Antibody design against a Collinsella leucine-rich repeat protein

The target was a leucine-rich repeat domain-containing protein from Collinsella sp. An271, possibly a single domain of it.

Target sequence: MHPASSITSLDLSGCPALVSLDCSGNLIESLDLSGLPALERLDCWDNLIESLDVSACPSLWQLYCQGNRIADLTALREWLAQDGRLGAVEPQLAGEGEIEI

Its site combined strands, loops and a short helical stretch. The binder was an antibody Fv.

Starting design: VH: EVQLQESGPSLVKPSQTLSLTCSVTGDSITPGTWSWIRKFPGNKLEYMGYISKGGLIYYHPSLKSRISITRDTSKNQYYLQLNSVTTEDTATYYCARDVLRYWGQGTSVTVSS VL: DIVLTQSPATLSVTPGDSVSLSCRASQSVLETLHWYQQKSHESPRLLIKYASTRLSGIPSRFSGSGSGTDFTLSINSVETEDFGMYFCQQMLFEPWTFGGGTKLEIK

Co-folded model of the target and the binder:
Amino acid sequence: MHPASSITSLDLSGCPALVSLDCSGNLIESLDLSGLPALERLDCWDNLIESLDVSACPSLWQLYCQGNRIADLTALREWLAQDGRLGAVEPQLAGEGEIEI
Amino acid sequence: EVQLQESGPSLVKPSQTLSLTCSVTGDSITPGTWSWIRKFPGNKLEYMGYISKGGLIYYHPSLKSRISITRDTSKNQYYLQLNSVTTEDTATYYCARDVLRYWGQGTSVTVSS
Amino acid sequence: DIVLTQSPATLSVTPGDSVSLSCRASQSVLETLHWYQQKSHESPRLLIKYASTRLSGIPSRFSGSGSGTDFTLSINSVETEDFGMYFCQQMLFEPWTFGGGTKLEIK
């Protein structure tokens, strides 16, 4: 961690041509990924995200969202299991729902 | 079913540029990565790099000054250029798609005087 | 760079034996570790992705386990068609790296 401030929210509405986003290591609780048709890589690991919907990102093939608080990983595991997809969706740090490594 | 085939010279002289073509047939069902991998004598594999549809490029740091990966979607082909080769670039070169799910058959390249 | 150390370098077995191949990473790669088979004169074939997920069409005698730094590929009752090289690969941190391989050979 370099400078001392940490981001709690991120407005992506002005970035439809965005291909790669690294917002890892912050205090983000949600990300709205609608309107990012060109996004190919998302690094959002080590945040406070409780749900993440990547269905609006048809170009996405790299996803790193480990170290968040996502309780239901069903859709993300299915997404990651498809051919040509790469990343990590586990482990998660949800309180009593904490996923064992 | 995706199939890949490498083509290019089997012998290149030191200091020249190695140029290889990967020809792709069949349907691709994923956003593509267009990758090159090589296998040295002695069974050592190296991931050389990729280019993606949206312009993401990755090159192995040891190759960054000499490598170029490009593609021509109208021909369903992609290419490797490796400049200033030495005998240490002697290897079998593979192209691969869909995060190494589909591999070409490989092409053997010898760098020798 | 993440170094993947595979052991043993060579494993000599009789068909029907069960074997385990080890891959150890120099730092945690979580579960982003894949296993490939390469028979003589063939290209690599992806067997197992994410440490334990067997690809469609791969015989059930192949299984993978582990997370973090220690990973195992197991082959229950080796068949003659299984002899060849086996490589692990991590794809969590760039540069993506391969292990040095384990040669599975008869005898």

Numbering runs sequentially along each chain, and residues without a heavy-chain or light-chain label are the target's. The site offered hydrophobic side chains (W61, Y64, L80, L86) alongside charged ones (E40, R41, D83). All structures and binding effects were computed, and none was tested experimentally. Each trial modified the incumbent, the best design up to then.

1. Heavy-chain S52→D / light-chain K49→R replaced a CDR-H2 serine hydrogen-bonded to E40 and a framework lysine bonded to the A81 backbone. The pair seemed to diminish predicted affinity and was dropped. The arginine bonded to the Q82 backbone and formed a salt bridge with D83. The aspartate bonded to W61 but lay near E40, so repulsion may have outweighed the gains.

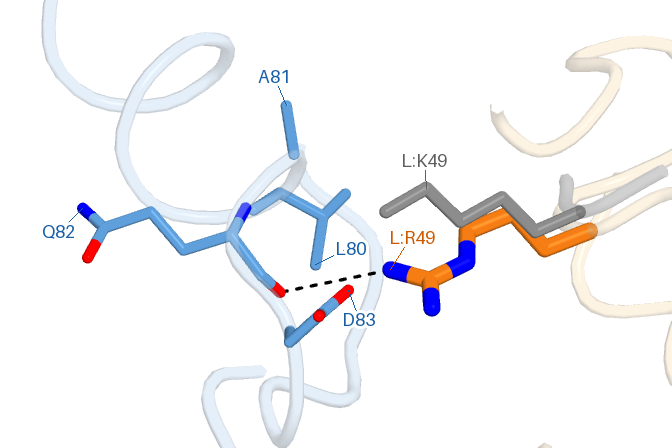
Light-chain K49→R near L80, A81, Q82 and D83, with the old side chain gray, the new one orange and target residues blue. Here and below, any dashes link polar atoms that lie close in one sampled model; the text goes by what most predictions agree on, which may be fewer bonds.

2. Light-chain Y50→W enlarged a CDR-L2 residue that rested against L80 and hydrogen-bonded to the R85 and G87 backbone. This variant was the weaker predicted binder and was discarded. Tryptophan contacted L80, R85 and L86 without those bonds, and the salt bridge from light-chain E94 to R41 disappeared. The larger ring perhaps shifted the interface.

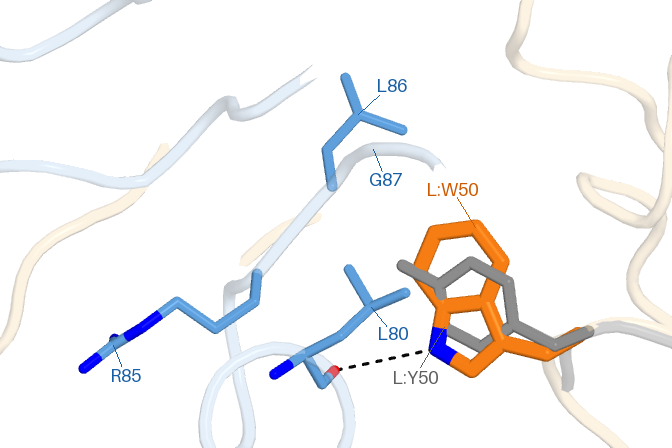
Light-chain Y50→W beside L80, R85, L86 and G87.

3. Light-chain Y50→R exchanged the same tyrosine for a flexible cation. Compared with the incumbent, it produced roughly equivalent predicted binding and was not kept. Arginine still lay against L80, while light-chain K49 switched its backbone bonding from A81 to L80 and R85, possibly compensating for the tyrosine's lost bonds.

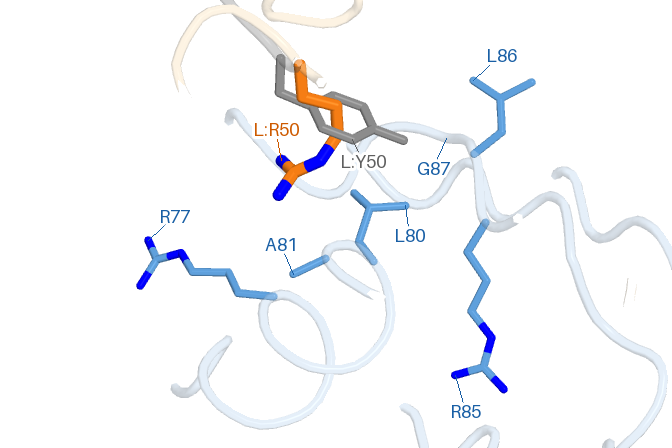
Light-chain Y50→R near R77, L80, R85 and G87.

4. Heavy-chain Y50→H / light-chain L92→P altered a CDR-H2 tyrosine that contacted W61 and bonded to Q62, and a CDR-L3 leucine against Y64. With both introduced, the modelled complex was far weaker, so the incumbent stayed. Histidine only grazed W61. Proline touched Y64 and L86, but light-chain M91 lost its backbone hydrogen bond to Y64. Reduced aromatic packing and a distorted loop could both have contributed.

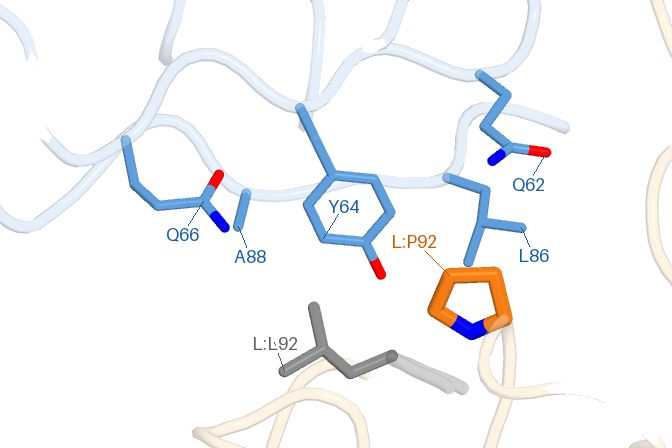
Light-chain L92→P near Y64, Q66 and L86.

5. Heavy-chain P31→S / Y102→R changed a CDR-H1 proline against S59 and a CDR-H3 tyrosine that brushed D83. The binder was expected to bind about as tightly, and the pair was set aside. Neither new residue held a steady contact, suggesting that the originals contributed little here.

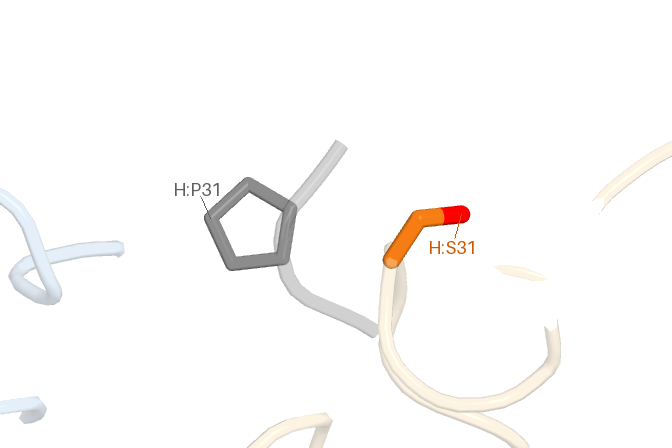
Heavy-chain P31→S, with the old binder laid onto the new pose and no target residue close enough to draw.

6. Heavy-chain Y50→S removed the ring that met W61 and the hydroxyl that reached Q62. Our model estimated that this diminished binding, and it was rejected. Serine made no lasting target contact. Like histidine earlier, it was probably too short to substitute for tyrosine.

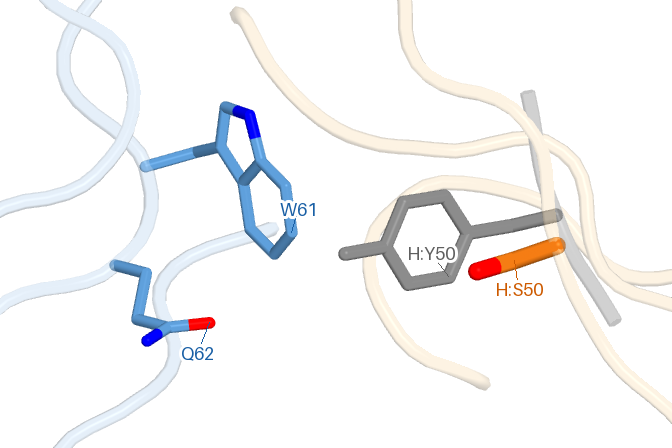
Heavy-chain Y50→S beside W61 and Q62.

7. Heavy-chain R101→K changed the CDR-H3 residue that lay against D83 and formed a salt bridge with it. The replacement seemed to leave predicted affinity intact and was not adopted. Lysine preserved both interactions, so arginine's guanidinium group appeared unnecessary.

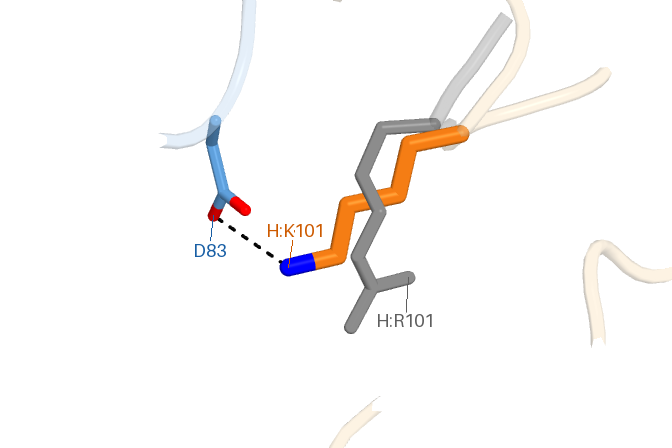
Heavy-chain R101→K next to D83.

8. Heavy-chain T33→P / light-chain T32→V replaced a CDR-H1 threonine against W61 and a CDR-L1 threonine bonded to the G87 backbone. The variant was the stronger predicted binder and became the incumbent. Proline kept the W61 contact, valine lightly touched L86, G87 and A88, and heavy-chain D98 settled against G84. A stiffer loop or a less polar surface may have helped, but neither replacement was tested alone.

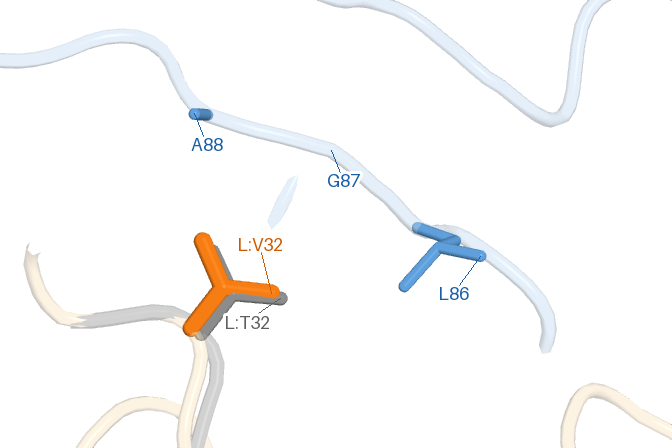
Light-chain T32→V beside L86, G87 and A88.

9. Heavy-chain P33→G / L56→F changed that proline against W61 and a CDR-H2 leucine then touching E40. Relative to the incumbent, the pair gave looser predicted binding and was abandoned. Glycine scarcely reached W61, and phenylalanine lay on V19 and S20. Lost packing, added flexibility or the bulkier ring could have been responsible.

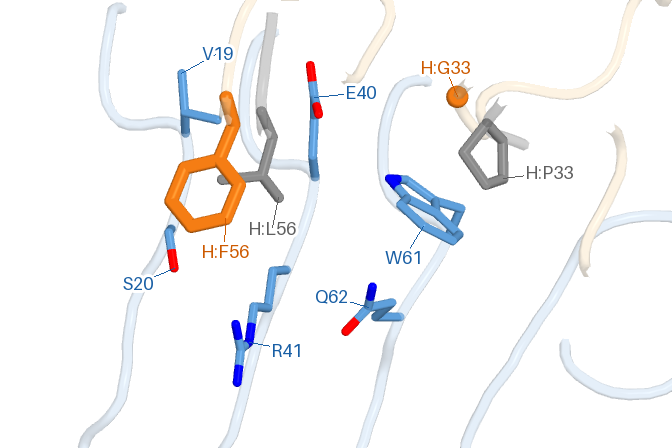
Heavy-chain P33→G / L56→F near V19, S20, E40 and W61.

10. Heavy-chain D98→E lengthened the CDR-H3 acid resting on G84. The modelled complex was essentially no different, and the incumbent remained. Glutamate kept that contact and brought its negative charge near D83, apparently at little net cost.

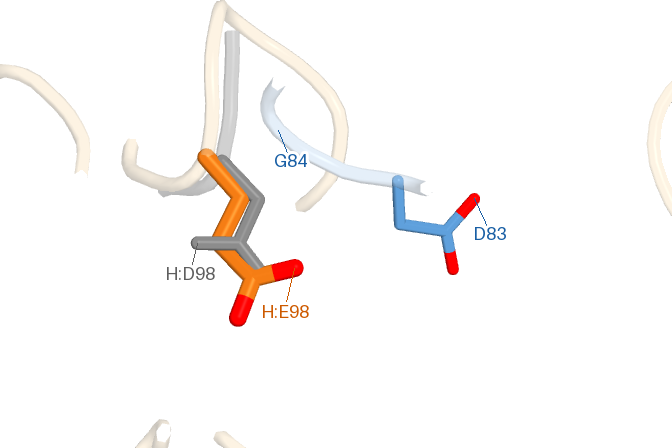
Heavy-chain D98→E near D83 and G84.

11. Heavy-chain D98→A instead removed the carboxylate beside G84. The binder was expected to bind more tightly, and this became the incumbent. Alanine made only slight contact with G84. Elsewhere, heavy-chain Y50 switched its hydrogen bond from Q62 to R41, and heavy-chain L56 gained contact with S20 and R41. Removing an acid near the D83 loop plausibly eased electrostatic or desolvation costs.

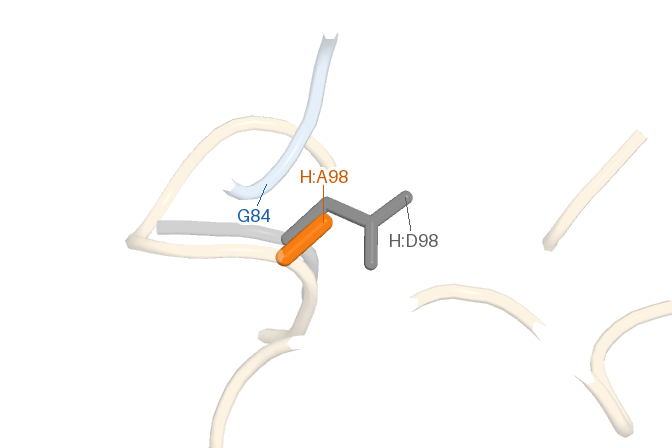
Heavy-chain D98→A beside G84.

12. Heavy-chain P33→V / L56→W replaced the proline on W61 and the leucine now against V19, S20 and R41. Our model estimated that binding fell sharply, and neither was retained. Valine still met W61, but tryptophan contacted only V19 and S20. Heavy-chain Y50 lost its bond to R41, and heavy-chain R101 left D83. Excess bulk may have displaced the heavy chain, although the valine could have shared the blame.

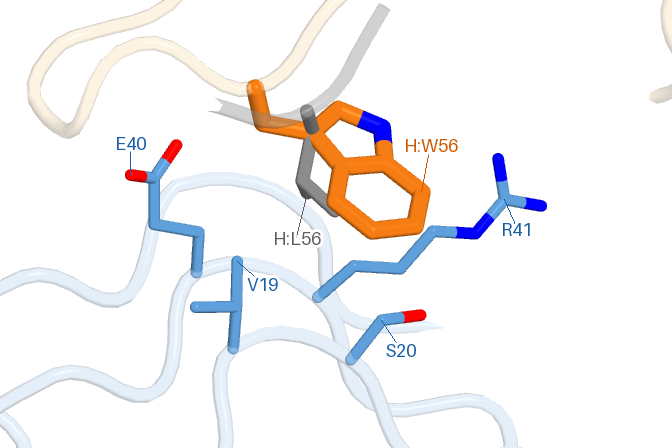
Heavy-chain L56→W near V19, S20, E40 and R41.

13. Light-chain Y50→F / M91→L / L92→F changed the tyrosine bonded to the R85 and G87 backbone, a methionine against L86 and the leucine against Y64. Together they seemed to enhance predicted affinity, giving a new incumbent. Light-chain F50 gave up those bonds but contacted L80 and L86. Light-chain L91 kept the L86 contact and backbone bond to Y64, while light-chain F92 lay against Y64. Better hydrophobic fit was a plausible collective explanation.

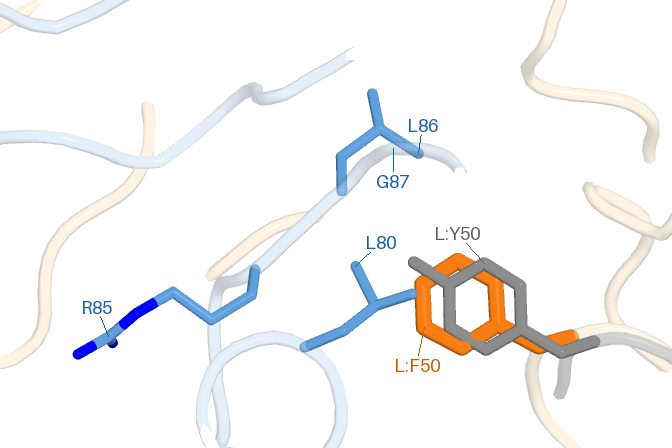
Light-chain Y50→F beside L80, R85, L86 and G87.

14. Heavy-chain I29→D / P33→D / light-chain F50→Y replaced a CDR-H1 isoleucine without steady target contact, the proline on W61 and the phenylalanine on L80 and L86. The variant was predicted to be neither stronger nor weaker and was not carried forward. Heavy-chain D29 remained uninvolved, heavy-chain D33 touched W61, and the tyrosine bonded to the L80 and R85 backbone. Heavy-chain G32 gained a backbone bond to G84, so gains may have balanced losses.

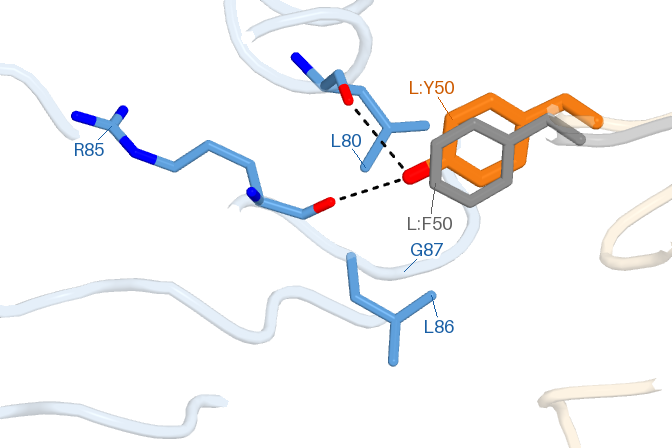
Light-chain F50→Y near L80, R85, L86 and G87.

15. Heavy-chain R101→L removed the charge paired with D83. It produced predicted binding comparable to the incumbent's, which stayed in place. Leucine still lay against D83, suggesting that the salt bridge added little net benefit.

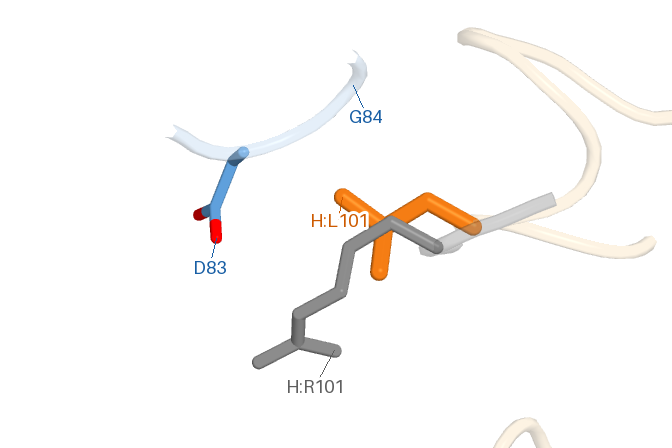
Heavy-chain R101→L beside D83 and G84.

The best design came from trial 13 and carried heavy-chain T33→P / D98→A and light-chain T32→V / Y50→F / M91→L / L92→F. It was predicted to bind far better than the start, with a confidently modelled interface.

Final design: VH: EVQLQESGPSLVKPSQTLSLTCSVTGDSITPGPWSWIRKFPGNKLEYMGYISKGGLIYYHPSLKSRISITRDTSKNQYYLQLNSVTTEDTATYYCARAVLRYWGQGTSVTVSS VL: DIVLTQSPATLSVTPGDSVSLSCRASQSVLEVLHWYQQKSHESPRLLIKFASTRLSGIPSRFSGSGSGTDFTLSINSVETEDFGMYFCQQLFFEPWTFGGGTKLEIK

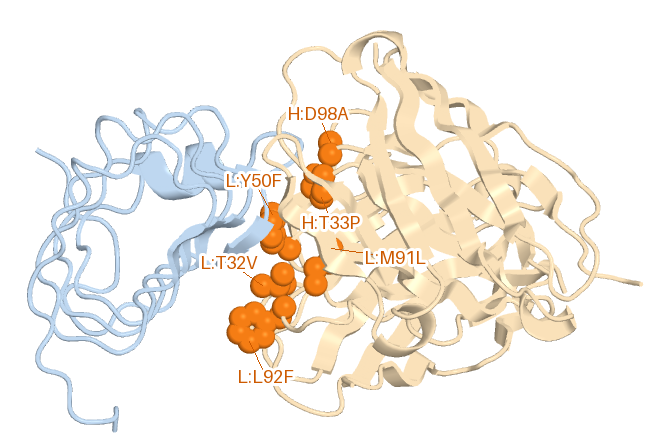
The whole final complex, with the target pale blue, the binder pale orange and side chains differing from the start as orange spheres.

Overall, the predictions favored covering the target's hydrophobic residues: heavy-chain Y50, P33 and V99 against W61, and light-chain F50, L91, F92 and W96 across L80, L86 and Y64. Heavy-chain S52 bonded to E40, while heavy-chain Y50 and light-chain E94 engaged R41. Single replacements supported tyrosine at heavy-chain 50 and a small, neutral residue at heavy-chain 98, whereas heavy-chain 101 tolerated arginine, lysine or leucine. The predictions disfavored serine at heavy-chain 50 and tryptophan at light-chain 50. Less certainly, because they came with other replacements, they argued against an acid facing E40, aromatics at heavy-chain 56 and proline at light-chain 92.